User: The target is an N-acetyltransferase from Prevotellaceae.

Target sequence: MENSKNPQIKLRAMEPEDLEFMYGVENDDRLWNVGVTNVPYSRSMLLDYITSTTGDIFADKQVRLMIDNEVGETIGMVDLMDFSPIHRRAELGLVIRKEYRGRGYASAVLDKIADYGRKVIHLHQIYAIVPEHNEKCIKVLELSDFQKTTRLNAWLFDGKKYSDAIFFQKFL

Starting minibinder: SAEERFRELAERIRRRRPEWRLVRLQPSRRAPPATSNQWYAIFERSDGSYLLVRWNADTDDARERDL

Here is the predicted structure of the unmutated complex.
Amino acid sequence: MENSKNPQIKLRAMEPEDLEFMYGVENDDRLWNVGVTNVPYSRSMLLDYITSTTGDIFADKQVRLMIDNEVGETIGMVDLMDFSPIHRRAELGLVIRKEYRGRGYASAVLDKIADYGRKVIHLHQIYAIVPEHNEKCIKVLELSDFQKTTRLNAWLFDGKKYSDAIFFQKFL
Amino acid sequence: SAEERFRELAERIRRRRPEWRLVRLQPSRRAPPATSNQWYAIFERSDGSYLLVRWNADTDDARERDL
């Protein structure tokens, strides 16, 4: 059912050619980010990050996968971070580039990352922390069977004021 | 081994460009199967820019790309 509506996407490892994409995304948009802490902006630091990861979440305690669409364009990144092997859980991060939003890509990615977490990593759950005002992200998570389990009061600071976040969980 | 052959290629580049620094040399982690024998090396040039050298161990093809 879901596959007939969602666009096809491919998740892949980071490669050095992703440097400019990642540099541009870090400067482009915070509105669609889920569970965000920004990677430092310097190209040198990003290149180190890209090349030093082992691709093994048990060694790195996180994994970042690039998202390609059907025509081979890289449209975003999805992360599993704050990995706890003992408790079998990880935090989800998701960034879709602005020009690719609203096309079902986020839902497609969420399905694939849940399958990866279940089958490859053997996670019990994936969780996400979403700004309360990010209605599109909240809707996408709900449609992907994430459960809104609590409100985190004054969780996010934008440099001037605090705002709430919504804690979502998906059990695998 | 593929790693030994690629290190020899990288050493030839280093001898021709002694001011360049080899930052990384490793296999590509792109999904199999056609790319499983892909390698890359990254050189930092004098001006701080980066050159990516990709090498296919099966075809012995090497390509360079500015990052």

Expert: All structures and binding effects here are computed predictions, not measurements.

User: Would R24G, R54Y and L67F together be a gain or a loss for binding?

Expert: A large predicted loss, with no reliable bound structure. The swaps remove binder Arg24's hydrogen bond to target Thr51 and binder Arg54's salt bridges to target Glu15 and Glu17, and enlarge a side chain touching target Pro16. Any could be responsible.

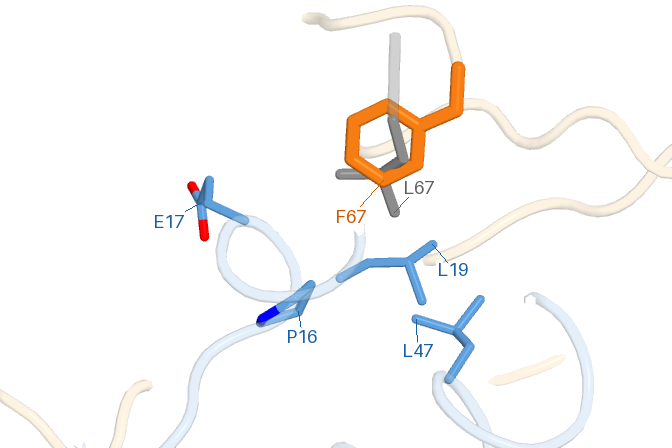
L67F overlaid on the earlier pose near target Pro16 and Leu47, with the old side chain gray, the new orange and the target blue. These views use one predicted model apiece and draw its polar contacts as dashes; the text counts only contacts that most of the models share.

User: What happens to binding with L67W alone?

Expert: Predicted binding gets much weaker. Binder Leu67 rests against target Pro16, whereas the variant finds no convincing placement. Tryptophan may be too bulky here.

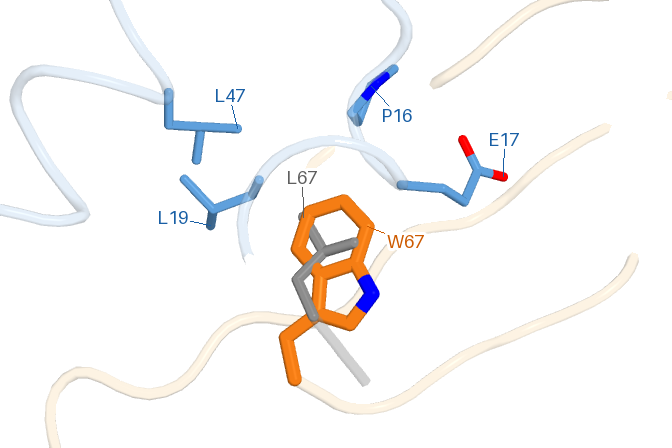
L67W overlaid on the earlier pose near target Pro16 and Leu19.

User: Would I42Y make the binder better?

Expert: Probably not; it looks far worse in the prediction. Ile42, on the binder's second strand, fits against target Pro16 and Leu47. With tyrosine no clear complex emerges, suggesting this hydrophobic patch cannot accommodate a large, polar-tipped ring.

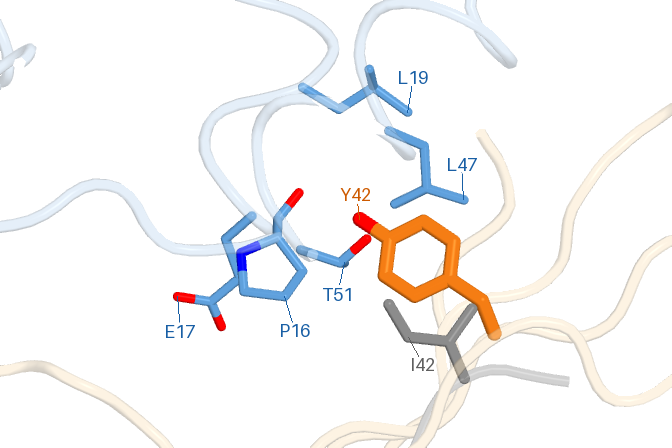
I42Y beside target Pro16 and Leu47.

User: Does the binder attach better after Q26L?

Expert: No, it is predicted to attach less well. Binder Gln26 hydrogen-bonds to target Thr51's backbone; leucine's side chain cannot, and only grazes target Pro16. Binder Tyr40 also shifts from target Thr51 toward Glu15 and Glu17, and binder Arg54 loses its Glu15 salt bridge.

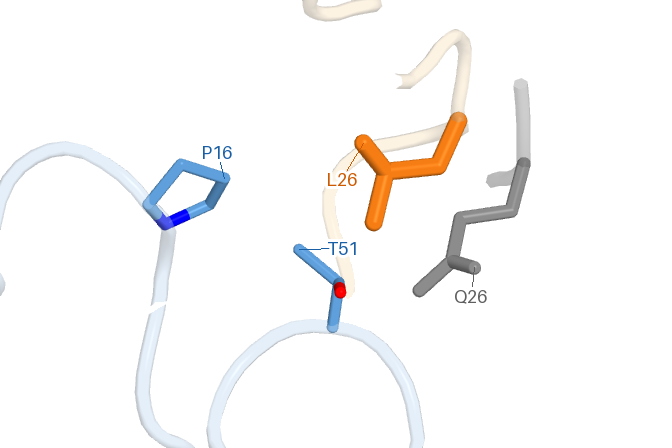
Q26L beside target Pro16 and Thr51.

User: How do A31P and R54W affect recognition of the target?

Expert: Predicted recognition suffers badly, leaving no dependable binding arrangement. Binder Ala31 has no steady contact, so losing Arg54's charge pairing with the target glutamates is the likelier cause, though proline could also distort the loop.

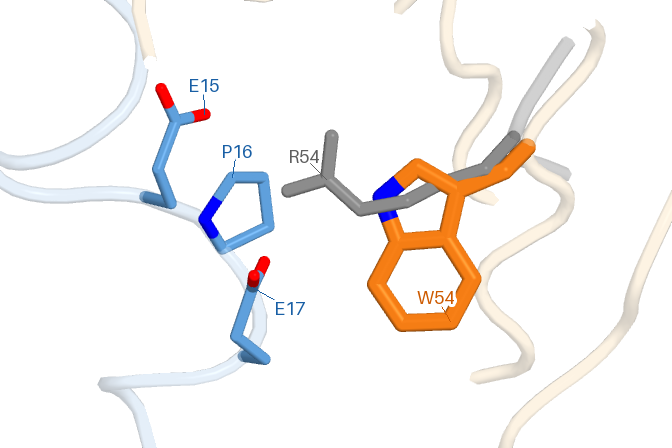
R54W beside target Glu15, Pro16 and Glu17.

User: Which direction does binding move with Q38E?

Expert: Upward, in the prediction, so this replaces the starting binder as the best design so far. Neither glutamine nor glutamate at this loop position steadily touches the target, so contacts don't explain the gain.

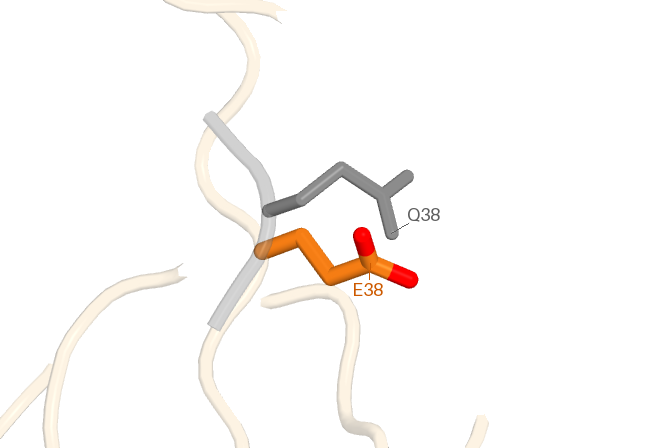
Q38E, with no target residue close enough to draw.

User: Building on that, would R24K, R30K and L67I be a gain or a loss?

Expert: A predicted gain, and all three carry forward. Binder Lys24 still touches target Thr51 but drops arginine's hydrogen bonds to Thr51 and Ser52. Binder Lys30 gives up contacts with target Glu15 and Glu17. Binder Ile67 keeps target Pro16 and trades Leu47 for Glu17. The contacts offer no clear explanation, and no single swap earns the credit.

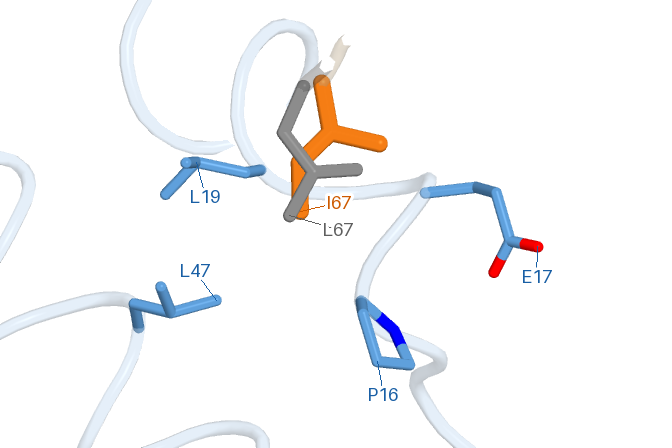
L67I beside target Pro16, Glu17 and Leu47.

User: What happens if we go with A34P, E64I and I67L?

Expert: Modelled binding gets weaker. Binder positions 34 and 64 have no steady contact either way. Binder Leu67 returns from target Glu17 to Leu47, while binder Tyr50 loses target Leu19. This round cannot separate the swaps.

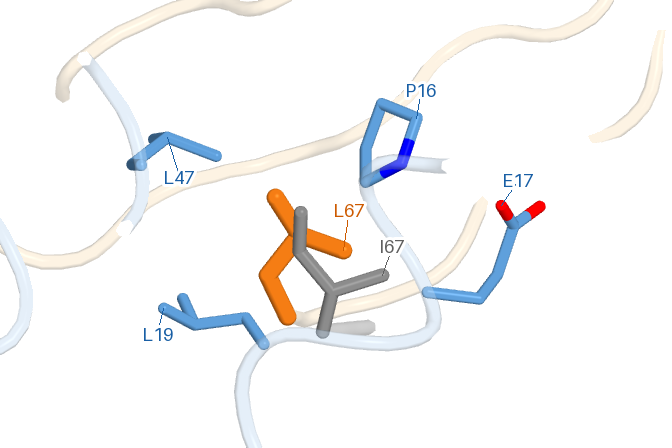
I67L beside target Glu17, Leu19 and Leu47.

User: Would K24R, K30L and R54D improve the binder?

Expert: Probably not; it is predicted to be far worse, with no trustworthy placement. Binder Arg24 is tolerated in earlier designs and Lys30 has no steady contact, so suspicion falls on Asp54, which puts a negative charge where arginine pairs with target Glu15 and Glu17.

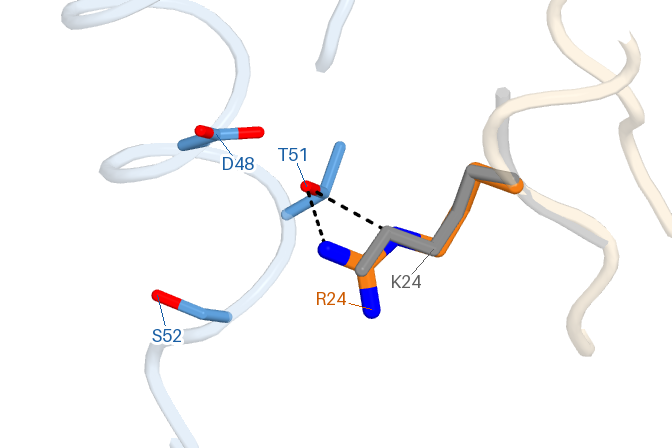
K24R beside target Asp48, Thr51 and Ser52.

User: After K24E and Y50F, does it attach better?

Expert: No, predicted attachment is much poorer. Binder Glu24 still touches target Thr51, but its reversed charge may be repelled by nearby target Asp48. Binder Phe50, lacking tyrosine's hydroxyl, keeps target Leu47 and trades Leu19 for Ser44. Either swap could matter.

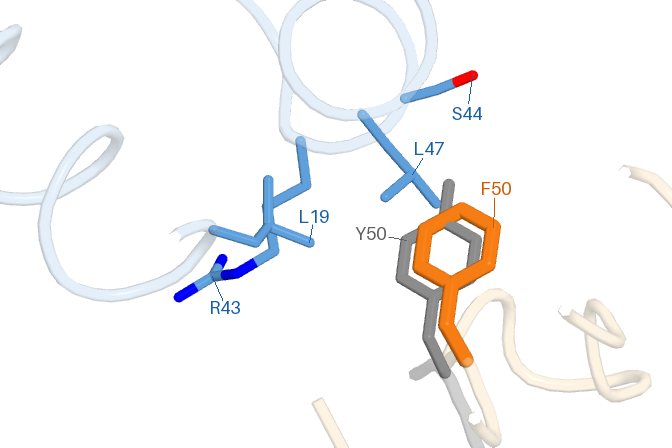
Y50F beside target Leu19, Ser44 and Leu47.

User: What do A34P and I67L alone do to recognition?

Expert: Predicted recognition suffers, even without E64I. Binder Pro34 makes no steady contact, and Leu67 keeps target Pro16 but loses Glu17. Either the stiffer loop or leucine's different branching may be responsible.

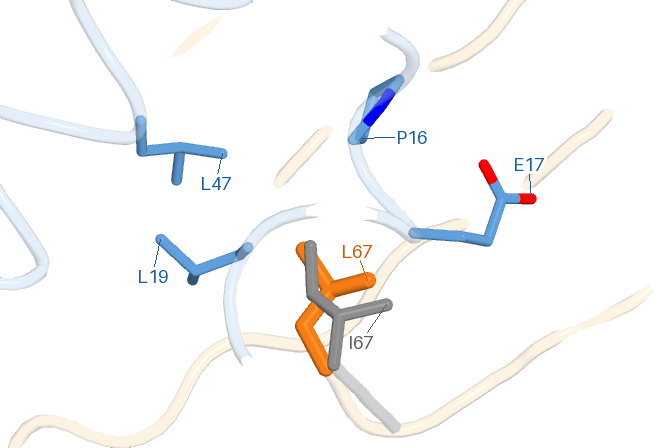
I67L beside target Pro16 and Glu17.

User: Which way does binding move with P33V and A34P?

Expert: Downward, in the model. Neither loop position steadily contacts the target before or after, and binder Ile67 loses target Glu17. A34P now appears in three losing rounds, making it suspect, although none isolates it.

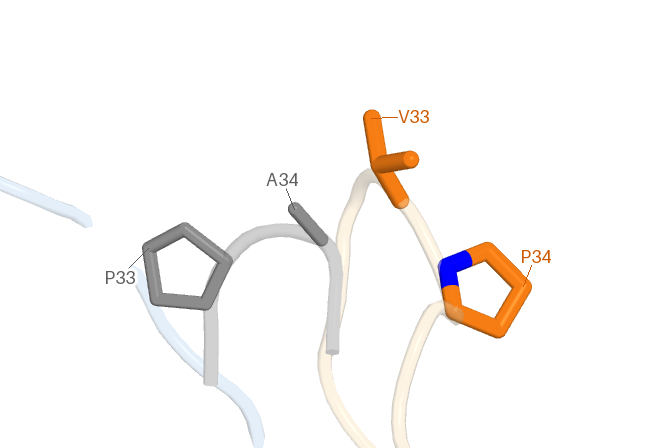
P33V and A34P, with the old binder overlaid on the new pose and no target residue nearby.

User: Are R29M, I42F and R54D a gain or a loss?

Expert: A large predicted loss, without a credible complex. Binder Arg29 hydrogen-bonds to the backbone of target Met14, Ile50 and Thr53, which methionine cannot reproduce. Binder Phe42 may crowd target Pro16 and Leu47, and binder Asp54 may repel the target glutamates.

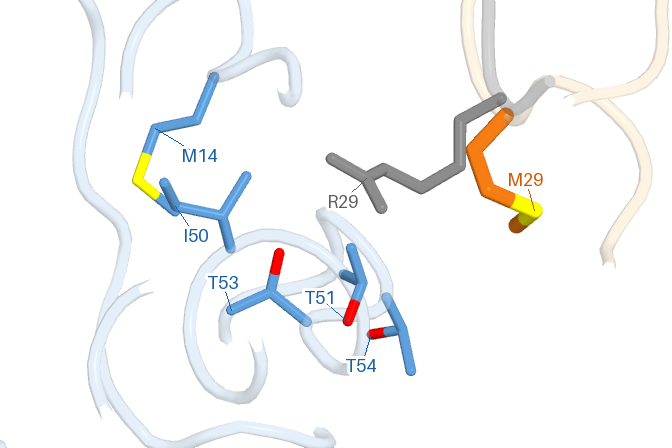
R29M overlaid on the earlier pose near target Met14, Ile50 and Thr53.

User: What happens with L52M and R65A?

Expert: Binding is expected to weaken. Met52, on the binder's third strand, preserves leucine's contacts with target Pro16 and Glu17. On the fourth strand, Ala65 loses arginine's contact with Glu17. That shortening, which also removes a positive charge near an acidic patch, is the more obvious suspect.

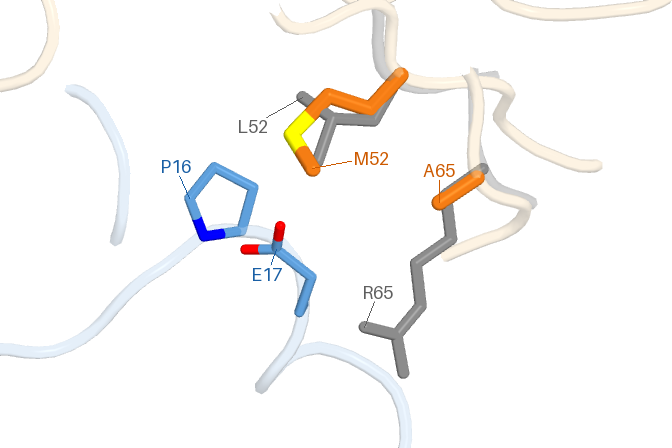
L52M and R65A beside target Pro16 and Glu17.

User: Would I13L and R17Y make it better?

Expert: Probably not; the prediction looks worse. These positions, in the binder's helix and following loop, make no steady target contact either way. Elsewhere, binder Lys30 gains target Glu15, and binder Ile67 moves from target Glu17 to Leu19. Those shifts don't clearly explain the decline.

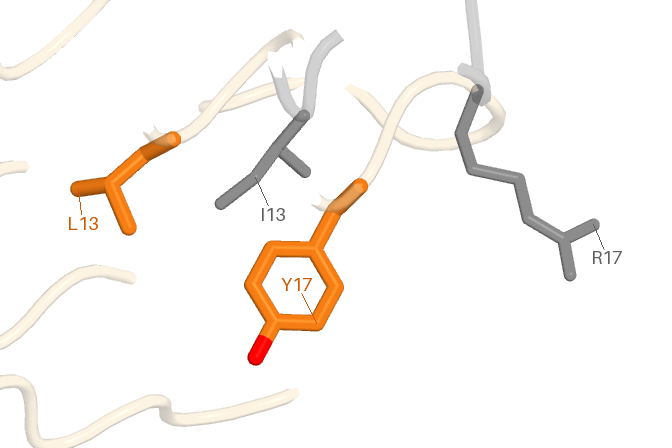
I13L and R17Y, with the old binder overlaid on the new pose and no target residue nearby.

User: Does it attach better with I42Y, L52R and R54H?

Expert: No, far less well in the prediction, with no settled placement. I42Y is already harmful alone. In addition, binder Arg52 puts a charge where leucine covers target Pro16, and the shorter, mostly neutral His54 is unlikely to maintain arginine's salt bridges.

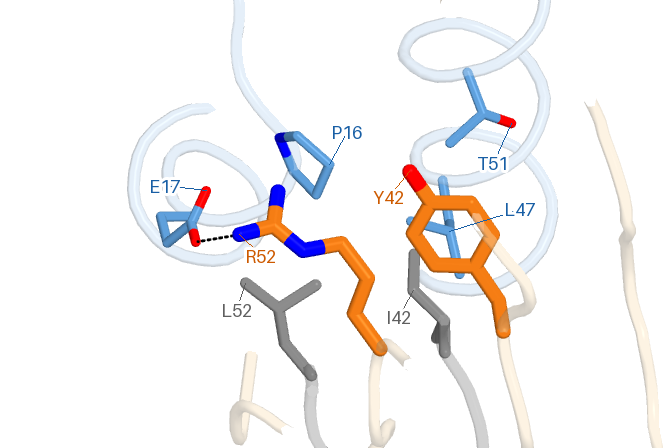
I42Y and L52R beside target Pro16, Glu17 and Leu47.

User: How do S28P and P33V affect recognition?

Expert: Predicted recognition improves, making this the best design so far. Binder position 28 still has no steady contact, but Val33, unlike the proline it replaces, nestles against target Arg12, Ala13, Leu65 and Tyr116. Its neighbours join in: binder Pro32 meets target Tyr116, binder Ala34 forms a backbone hydrogen bond with target Ala13, and binder Thr35 hydrogen-bonds to target Glu15. Binder Gln26 and Ile67 let go of target Thr51 and Glu17, respectively.

Val33 makes no such contacts when paired with A34P, so context seems important. Binder Pro28 may help shape the loop, and Ala34 retains a backbone NH that proline lacks.

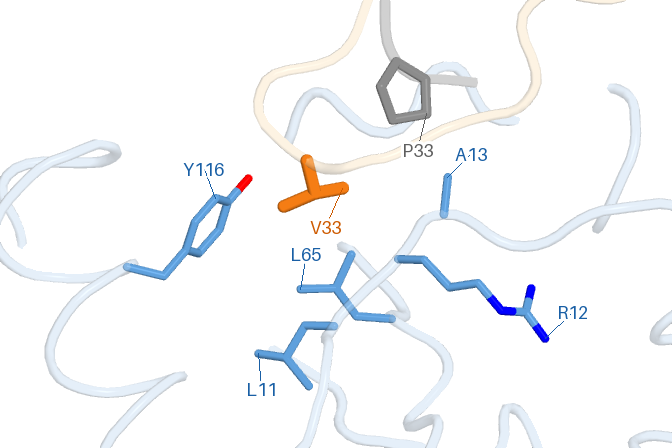
P33V near target Arg12, Ala13, Leu65 and Tyr116, with the old binder overlaid on the new pose.

User: From there, which direction does binding move with A31V and V33F?

Expert: Predicted binding stays about flat, so neither is kept. Binder Val31 sits more fully against target Thr54, and binder Phe33 adds contact with target Leu11 and a backbone bond to Ala13. However, binder Arg29, Ala34 and Thr35 lose hydrogen bonds to target Ile50, Ala13 and Glu15, respectively, perhaps cancelling the extra packing.

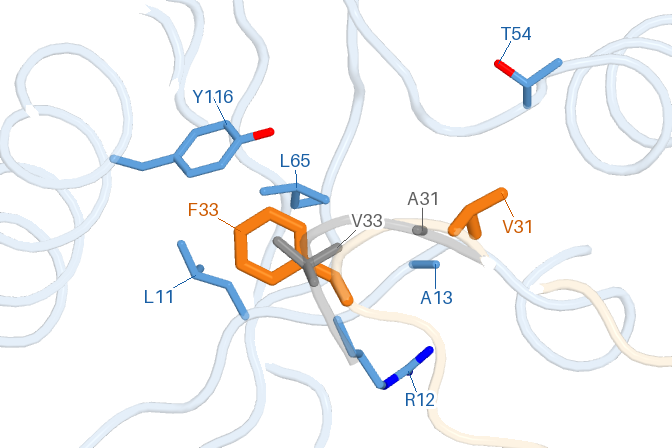
V33F and A31V beside target Leu11, Ala13, Thr54 and Tyr116.

User: Would Y40F be a gain or a loss?

Expert: Neither, by the prediction, so binder Tyr40 stays. Both rings lie against target Pro16 and Thr51, suggesting the hydroxyl matters little. Binder Gln26 regains its bond to Thr51's backbone without evident benefit.

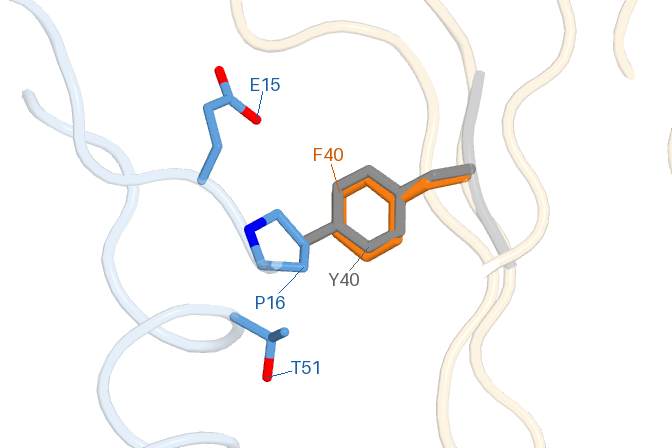
Y40F beside target Pro16 and Thr51.

User: Which design is best overall, and what does this target want?

Expert: The best carries R24K, S28P, R30K, P33V, Q38E and L67I. It is predicted to bind far better than the start, with a confidently modelled interface.

Final sequence: SAEERFRELAERIRRRRPEWRLVKLQPPRKAPVATSNEWYAIFERSDGSYLLVRWNADTDDARERDI

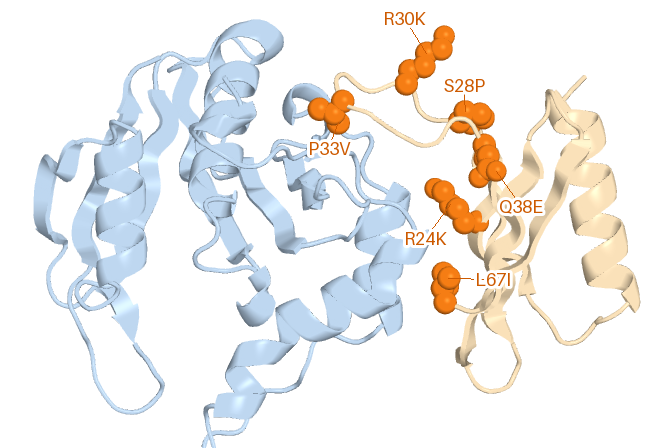
The final complex, with the target pale blue, the binder pale orange and side chains changed from the start as orange spheres.

The predictions favor a closely fitted hydrophobic surface over target Pro16 and Leu47, supplied by binder Tyr40, Ile42, Tyr50, Leu52 and Ile67. Position 40 accepts tyrosine or phenylalanine, whereas 42 and 67 appear to need branched aliphatic side chains.

Around that surface, they favor binder Arg54 and Arg65 by the target's acidic Glu15 and Glu17 patch, binder Arg29 donating hydrogen bonds to the target backbone, and a positive side chain at binder position 24 beside target Thr51. A hydrophobic residue at binder position 33 extends the interface to target Leu65 and Tyr116 when the surrounding loop allows it.

They argue against aromatic rings at binder positions 42 and 67, and against leucine at 26. Less certainly, because these swaps only appear in combinations, they disfavor replacing Arg29, Arg54 or Arg65, making position 24 acidic, or putting proline at 34.